The target was a NucA/NucB deoxyribonuclease domain-containing protein from Actinoplanes: MECVIPDYEPPWDVNATNRPTFIRHMQSAEASGLRGFYPGGTPLTRLTDAGLRDQNGNTACPDRVNWPRPPGHSCDEYPFRSTHQGAFTGGGSGRTFDWCQITALPTGITGPNGYSSCMILAGENSSAGGLLNSFYINNRVIENDAFYTWVE

The starting design was a 94-residue minibinder: MLSIEETDNILVLFFTHMLEIVAALPEEKQEDIAYGGFEFVKEKNISEINEENVFELIKFIYKKMQEVNPSLKDADDLLKKIAKSIVEEIKAQQ

Predicted starting complex, target first:
């Protein structure tokens, strides 16, 4: 029953196996108060517009010229670019965390507004993104549909 | 057909084996390629985790990587070794 929310899609249950740096970012984002985590208050809502998703991604994770990636790493963002709560469409300021820090962003920020960015292992980040897209398709999460992320 | 969890497990292990190659790709392409693996499993109706099936899947993924980075050479011998390693790693998880 804790996994069923009558008015929303099932939560996106993030698998911790083999993906510890991605999970650690999600846990850090949740602990800092960012929105969208099950069973918390405000869900995320699906954003399908490609241009706005690009703006979300570019805001949270500027290109490698501006933010060089450590070897084997890529930039991960939360809330996801494919949600209205993403870095551009959701507004607010960026934060990062001591263990995955990005020089251009402050640490120690809390609260529901804004987004977080982290340098994490690229294989974990990219596979998680594929899994999220699979979640959207398999559960028919269309524009403006609400959903939660559930960090196990 | 493999479950979403089974497919995801293979993909994350493969990307870990190929970490430097994956990290060098444009980040949006990395995610697109990962999603392509789920579509491939559905299209081919891959049903069992074994060396042959895992090789087929990771070879598809590697081909998608080659489309983004044409300097990547064919690597069937390496991919066969990685497929064997992935099957062993998954068994060790159980």
């Amino acid at each position: 029953m804790e996994c069923v929310i009558p008015d929303y899609e099932p939560p996106w249950d993030v698998n911790a196996t083999n993906r510890p740096t991605f999970i650690r970012h999600m846990q850090s984002a949740e602990a800092s108060g960012l929105r969208g985590f099950y069973p918390g208050g405000t869900p995320l809502t699906r954003l399908t517009d490609a241009g706005l998703r690009d703006q979300n991604g570019n805001t949270a994770c500027p290109d490698r010229v501006n933010w060089p990636r450590p070897p084997g790493h890529s930039c991960d963002e939360y809330p996801f670019r494919s949600t209205h709560q993403g870095a551009f469409t959701g507004g607010g300021s960026g934060r990062t965390f001591d263990w995955c820090q990005i020089t251009a962003l402050p640490t120690g920020i809390t609260g529901p507004n804004g987004y977080s960015s982290c340098m994490i292992l690229a294989g974990e980040n990219s596979s998680a993104g594929g899994l999220l897209n699979s979640f959207y398709i398999n559960n028919r999460v269309i524009e403006n549909d609400a959903f939660y992320t559930w960090v196990e | 057909m493999l479950s979403i969890e089974e497919t995801d497990n293979i993909l994350v292990l493969f990307f870990t084996h190929m970490l430097e190659i994956v990290a060098a790709l444009p980040e949006e392409k990395q995610e697109d390629i990962a999603y392509g693996g789920f579509e491939f499993v559905k299209e081919k109706n891959i049903s069992e985790i074994n060396e042959e099936n895992v090789f087929e899947l990771i070879k598809f993924i590697y081909k998608k990587m080659q489309e983004v980075n044409p300097s990547l050479k064919d690597a069937d011998d390496l991919l066969k070794k990685i497929a064997k390693s992935i099957v062993e790693e998954i068994k060790a998880q159980q």

The site centered on a target helix running from Ala122 to Asn138, its surface rich in glycine and serine. Nearby lay a loop carrying Asn18 and Arg19, and a patch formed by Arg64, Arg69, Gly72 and a short strand. The binder met this site with its first two helices and the loop between them.

Every structure and binding outcome here was computed, not measured. Each trial made one mutation in the best design so far, called the reference.

## Trial 1: Phe15 to Ile

Phe15 to Ile was predicted to bind far worse than the reference. In the binder's first helix, the phenylalanine had rested against the target's Gly123 and Ser126, while isoleucine kept only Gly123. Such small residues leave a shallow surface, which a broad ring probably covers better than a short, branched chain.

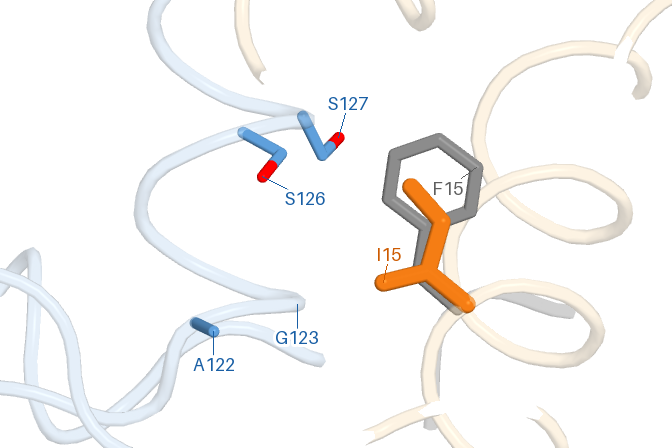
Phe15 to Ile beside target Gly123 and Ser126, with the old side chain gray, the new one orange and the target's residues blue. Here and below, any dashes link polar atoms that lie close in one sampled model; some don't hold up in repeat predictions, and the text doesn't count them.

## Trial 2: Glu27 to Leu

Calculations indicated that Glu27 to Leu strongly disfavored complex formation. From the second helix, the glutamate had formed a salt bridge with the target's Arg69, touched Ser74 and hydrogen-bonded to the backbone of Cys75. Leucine, with neither charge nor polar atoms in its side chain, only grazed the area.

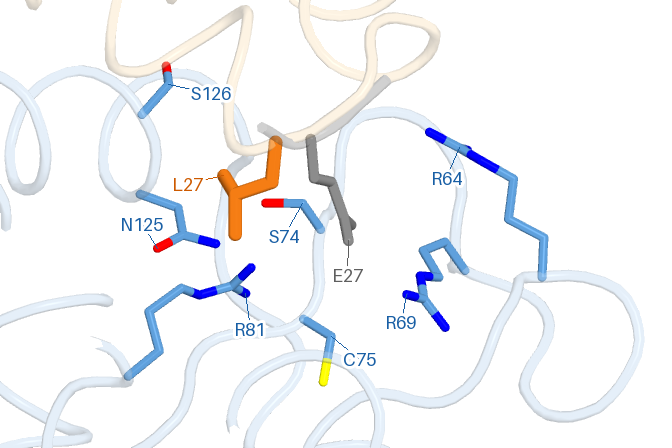
Glu27 to Leu near target Arg69, Ser74 and Cys75.

## Trial 3: Ala34 to Ser

The Ala34 to Ser variant looked like a better binder in the model, and became the reference. Both residues, in the second helix, only brushed the target's Ser126, Ser127 and Gly130. A hydroxyl may suit those polar neighbors, but no new contact explained the gain.

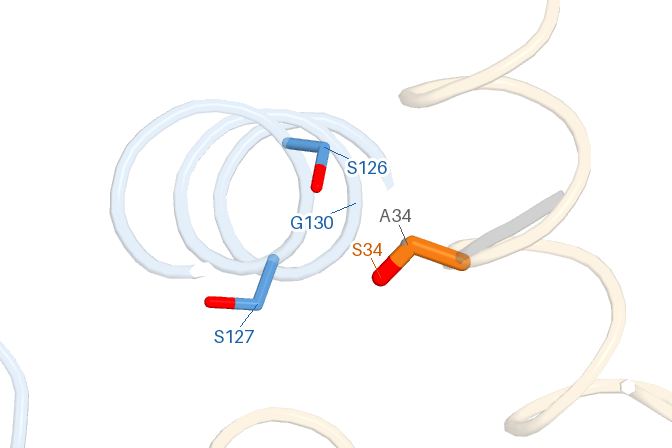
Ala34 to Ser facing target Ser126, Ser127 and Gly130.

## Trial 4: Glu27 to Leu, alongside Ser34

The predicted affinity of Glu27 to Leu, now with Ser34 present, came out far behind the reference. The model could not place this variant reliably, so its contacts were unknown. Giving up the salt bridge to the target's Arg69 again seemed a likely cost.

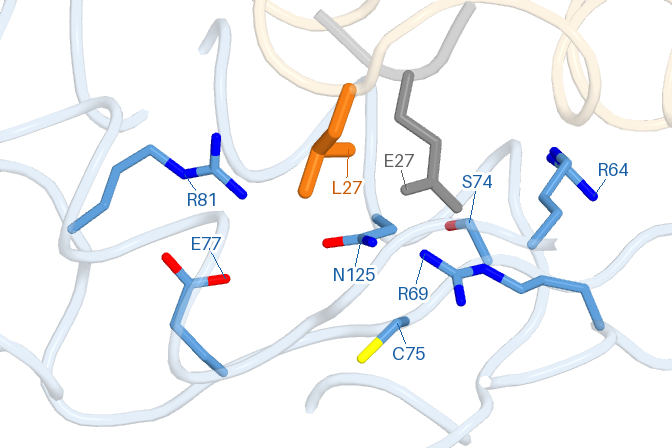
Glu27 to Leu among target Arg64, Arg69, Ser74 and Cys75.

## Trial 5: Glu27 to Asp

Glu27 to Asp was expected to improve binding, and was carried forward. The shorter side chain gave up the target's Ser74 and Cys75 but formed salt bridges with both Arg64 and Arg69, suggesting that its charge was better placed. The binder's Asp8 also gained a hydrogen bond to the target's Asn15.

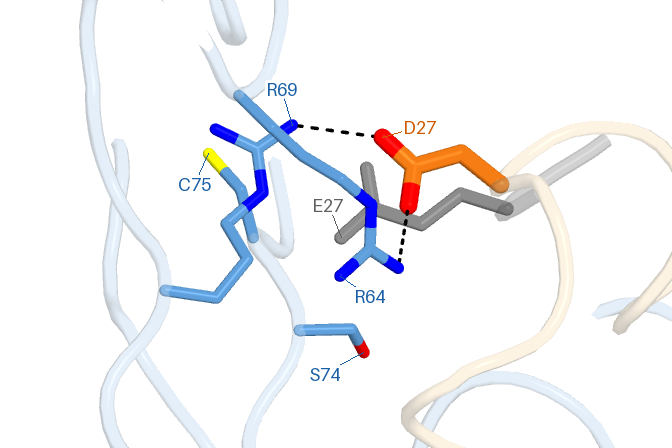
Glu27 to Asp with target Arg64 and Arg69.

## Trial 6: Leu25 to Lys

With Leu25 to Lys, the modelled hold on the target was much looser. This loop leucine had hydrogen-bonded to the target's Arg64 through its backbone. No dependable pose emerged for the variant, leaving it unclear whether the added positive charge or the loss of leucine was responsible.

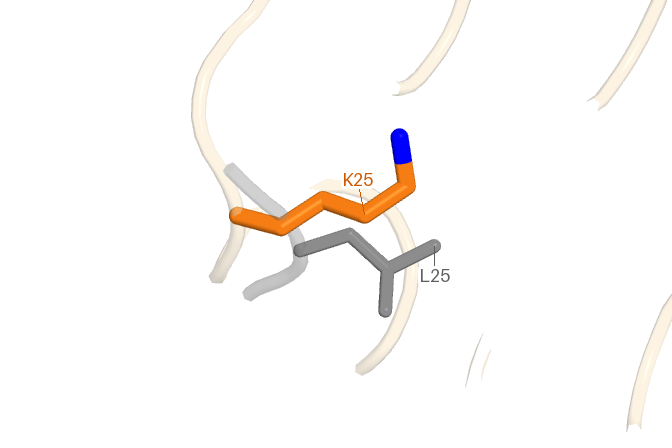
Leu25 to Lys, with no target residue close enough to be drawn.

## Trial 7: Ser34 to Pro

Ser34 to Pro left predicted binding about level with the reference, so serine stayed. Proline sat against the target's Ser127 and Gly130, which serine had only skimmed. Proline also tends to strain a helix, which may have offset the closer fit.

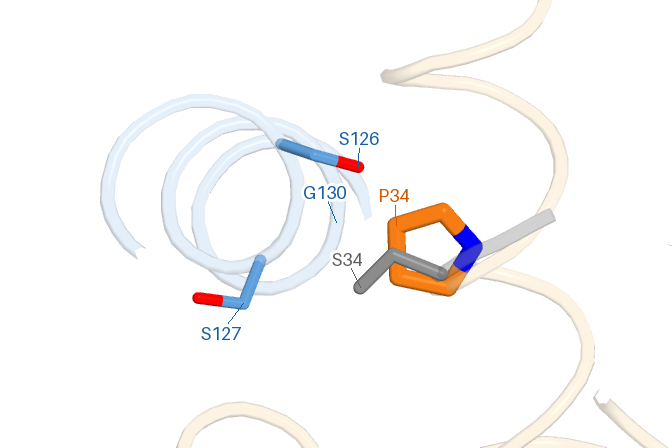
Ser34 to Pro against target Ser127 and Gly130.

## Trial 8: Val12 to Leu

By calculation, Val12 to Leu disfavored the complex. Leucine kept this first-helix valine's contacts with the target's Asn18, Arg19 and Ser127, and added Glu124. However, the binder's Asp8 lost its bond to the target's Asn15, and the binder's Leu13 and Gln93 lost touch with Asn18. The extra bulk may have nudged that loop away.

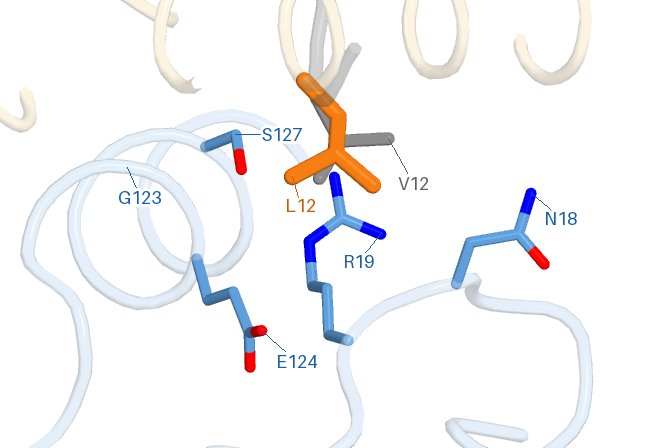
Val12 to Leu among target Asn18, Arg19, Glu124 and Ser127.

## Trial 9: Ala23 to Leu

The Ala23 to Leu variant looked like a far worse binder in the predictions. At the end of the first helix, alanine had nestled against the target's Gly72 while its backbone hydrogen-bonded to Arg64. The variant's placement was too uncertain to read, but so close an approach plausibly left no room for leucine.

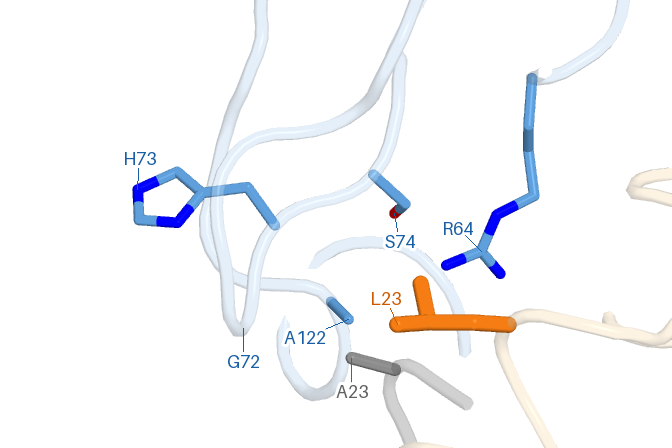
Ala23 to Leu near target Arg64 and Gly72.

## Trial 10: Phe15 to Asn

For Phe15 to Asn, computed affinity fell behind the reference. Asparagine still touched the target's Gly123 and replaced the ring's contact with Ser126 with a hydrogen bond. That apparently did not repay the lost aromatic surface, consistent with the isoleucine result.

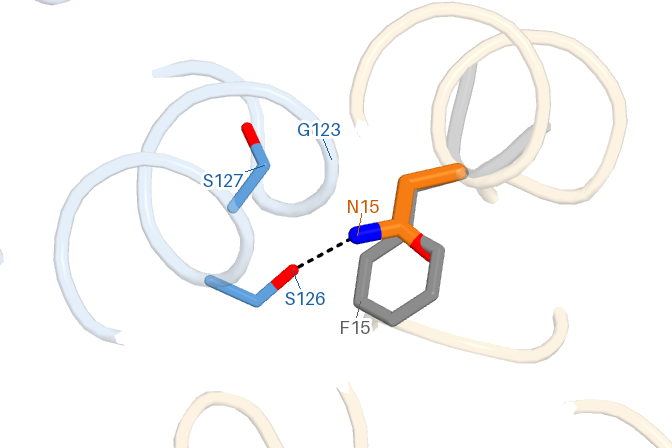
Phe15 to Asn beside target Gly123 and Ser126.

## Trial 11: Leu25 to Tyr

Leu25 to Tyr was expected to weaken binding sharply. The backbone hydrogen bond to the target's Arg64 survived, and the few changes elsewhere did little to explain so large a drop. Since lysine had also fared badly, leucine may have been supporting the shape of the binder's own loop.

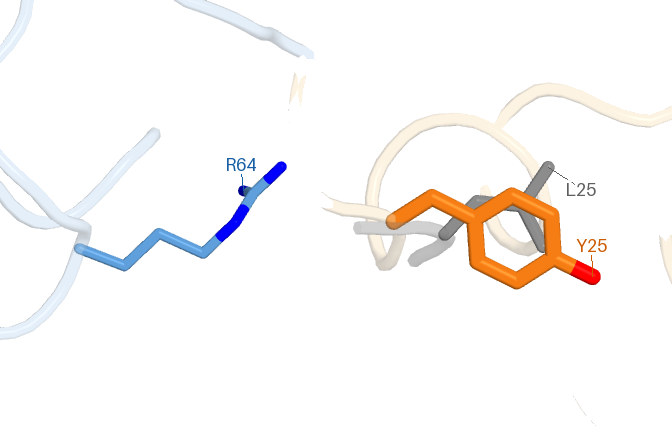
Leu25 to Tyr near target Arg64.

## Trial 12: Asp27 to Asn

Judged against the reference, Asp27 to Asn had a far looser predicted grip. The salt bridges to the target's Arg64 and Arg69 vanished, leaving only glancing contact with Ser74 and Cys75. Asparagine is nearly the same shape as aspartate but neutral, so this pointed to charge as the important property.

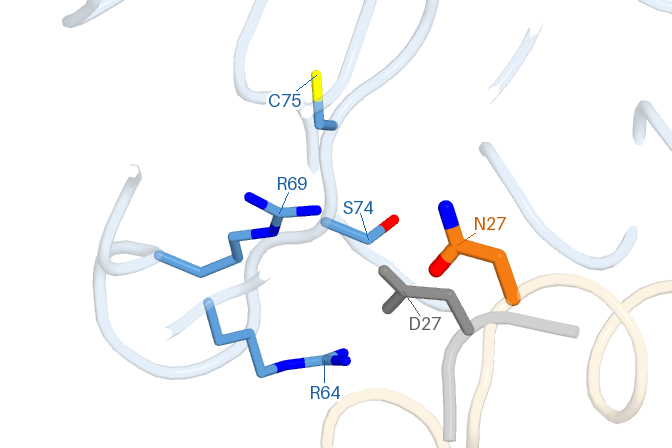
Asp27 to Asn near target Arg64, Arg69, Ser74 and Cys75.

## Trial 13: Leu19 to Trp

Leu19 to Trp made predicted binding deteriorate steeply. From the first helix, leucine had fitted among the target's Gly72, Leu121 and Ala122. Tryptophan lay against Pro71 and Gly72 instead, and several binder contacts with the target's Asn15 and Asn18 disappeared. The ring was probably too big for this recess.

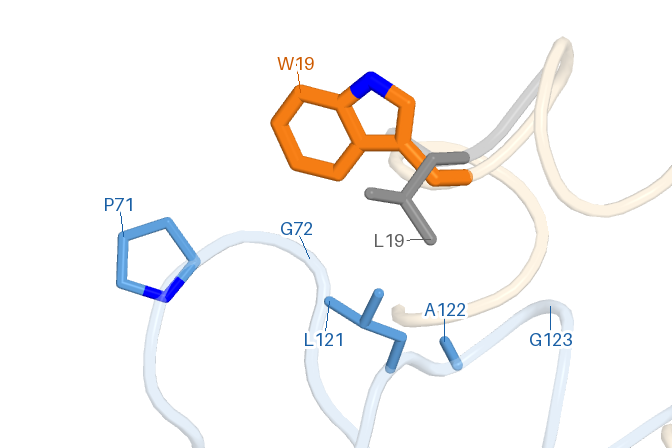
Leu19 to Trp among target Pro71, Gly72, Leu121 and Ala122.

## Trial 14: Glu20 to Arg

The calculations suggested that Glu20 to Arg worked against complex formation. Both side chains stayed at the fringe of the target's Pro71 and Gly72, so contacts offered little explanation. Reversing the charge may have been unfavorable on a side of the site bearing arginines.

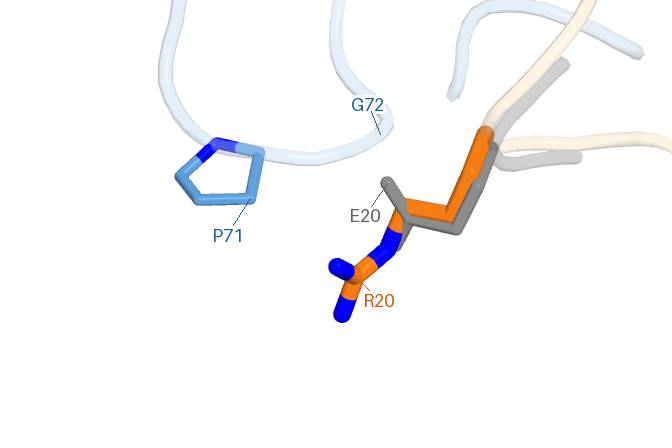
Glu20 to Arg beside target Pro71 and Gly72.

## Trial 15: Leu19 to Gln

The Leu19 to Gln variant was modelled as a better binder, and became the reference. Glutamine kept leucine's contacts with the target's Gly72 and Leu121 and added a hydrogen bond to the backbone of Gly123. Backbone amides at the start of a helix often lack partners, and a slender polar side chain could plausibly supply one without tryptophan's bulk.

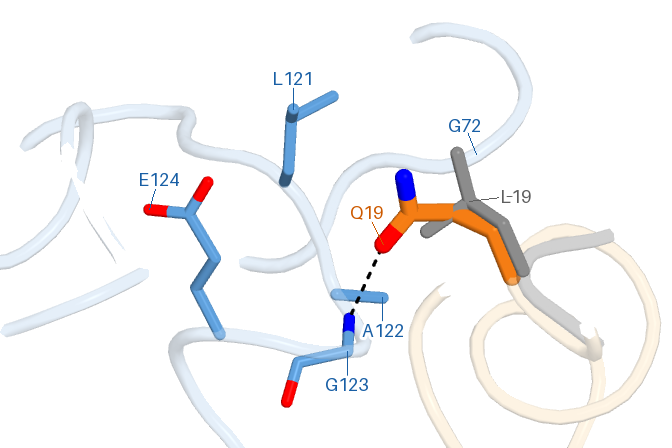
Leu19 to Gln with target Gly72, Leu121, Ala122 and Gly123.

## Trial 16: Gln30 to Gly

Gln30 to Gly came out ahead in predicted affinity, and was kept. This second-helix glutamine had loosely bordered the target's Arg64, Ser74, Ala122 and Ser126, whereas glycine only approached Ser126. The binder's Phe15 now reached the target's Ser127, and its Glu31 reached Ser126, although Asp27 lost its salt bridge to Arg69. Removing the side chain may have let the helices settle closer to the target.

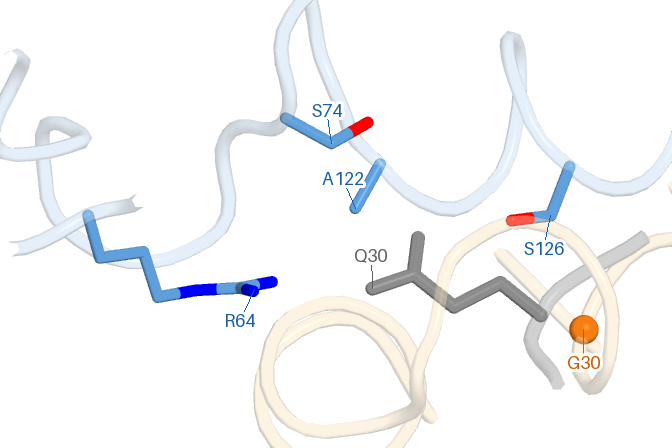
Gln30 to Gly near target Arg64, Ser74, Ala122 and Ser126.

## Trial 17: Leu13 to Pro

Leu13 to Pro was expected to weaken binding. Leucine had leaned on the target's Asn18, while proline made no lasting contact. The binder's Asp8 and Asn9 also lost their hydrogen bonds to the target's Asn15, suggesting that proline had distorted the first helix.

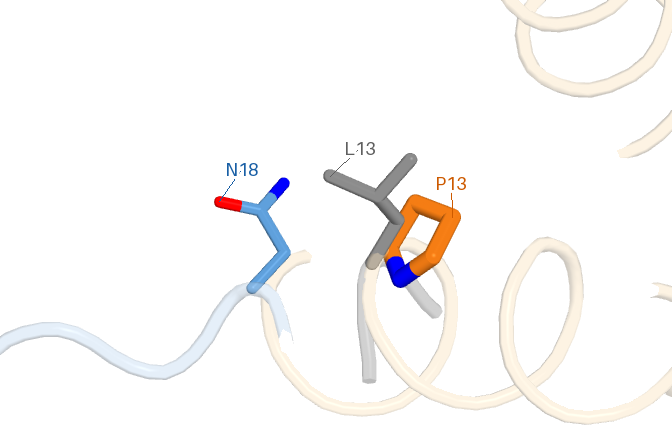
Leu13 to Pro near target Asn18.

## The final design

The best design came from trial 16, combining Leu19 to Gln, Glu27 to Asp, Gln30 to Gly and Ala34 to Ser. It was predicted to bind far better than the starting design, with a confidently modelled interface.

Its sequence was: MLSIEETDNILVLFFTHMQEIVAALPDEKGEDISYGGFEFVKEKNISEINEENVFELIKFIYKKMQEVNPSLKDADDLLKKIAKSIVEEIKAQQ

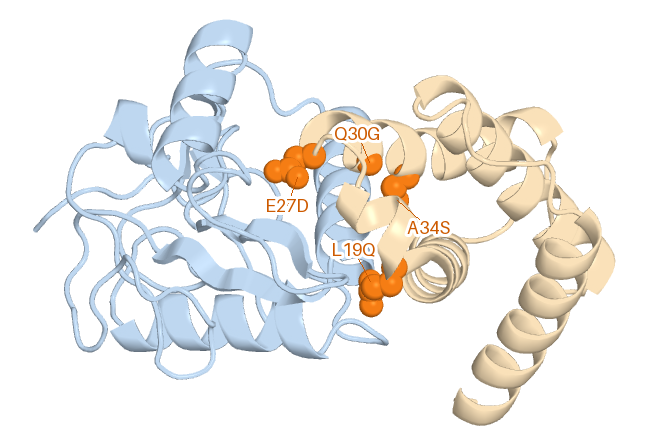
The final complex, with the target pale blue, the binder pale orange and the side chains that differ from the start shown as orange spheres.

## What this target wants

The predictions favored a close fit along the binder's first helix: a compact Val12 and a helix-friendly Leu13 against the target's Asn18 loop, an aromatic Phe15 over Gly123, Ser126 and Ser127, and a small Ala23 against Gly72. At binder position 19 they favored glutamine, which hydrogen-bonded to the backbone of the target's Ala122 and Gly123 in the final model.

In the second helix, they favored glycine at 30, serine or proline at 34, and a negative charge at 27, preferably aspartate, though its salt bridges did not persist in the final model. The binder's Asp8 paired with the target's Arg19, and its Tyr35 and Phe38 covered the far end of the target helix, but these positions went untested.

The predictions disfavored extra bulk at binder positions 12, 19 and 23, losing the ring at 15, neutralizing 27, arginine at 20, proline at 13, and replacing Leu25 with lysine or tyrosine.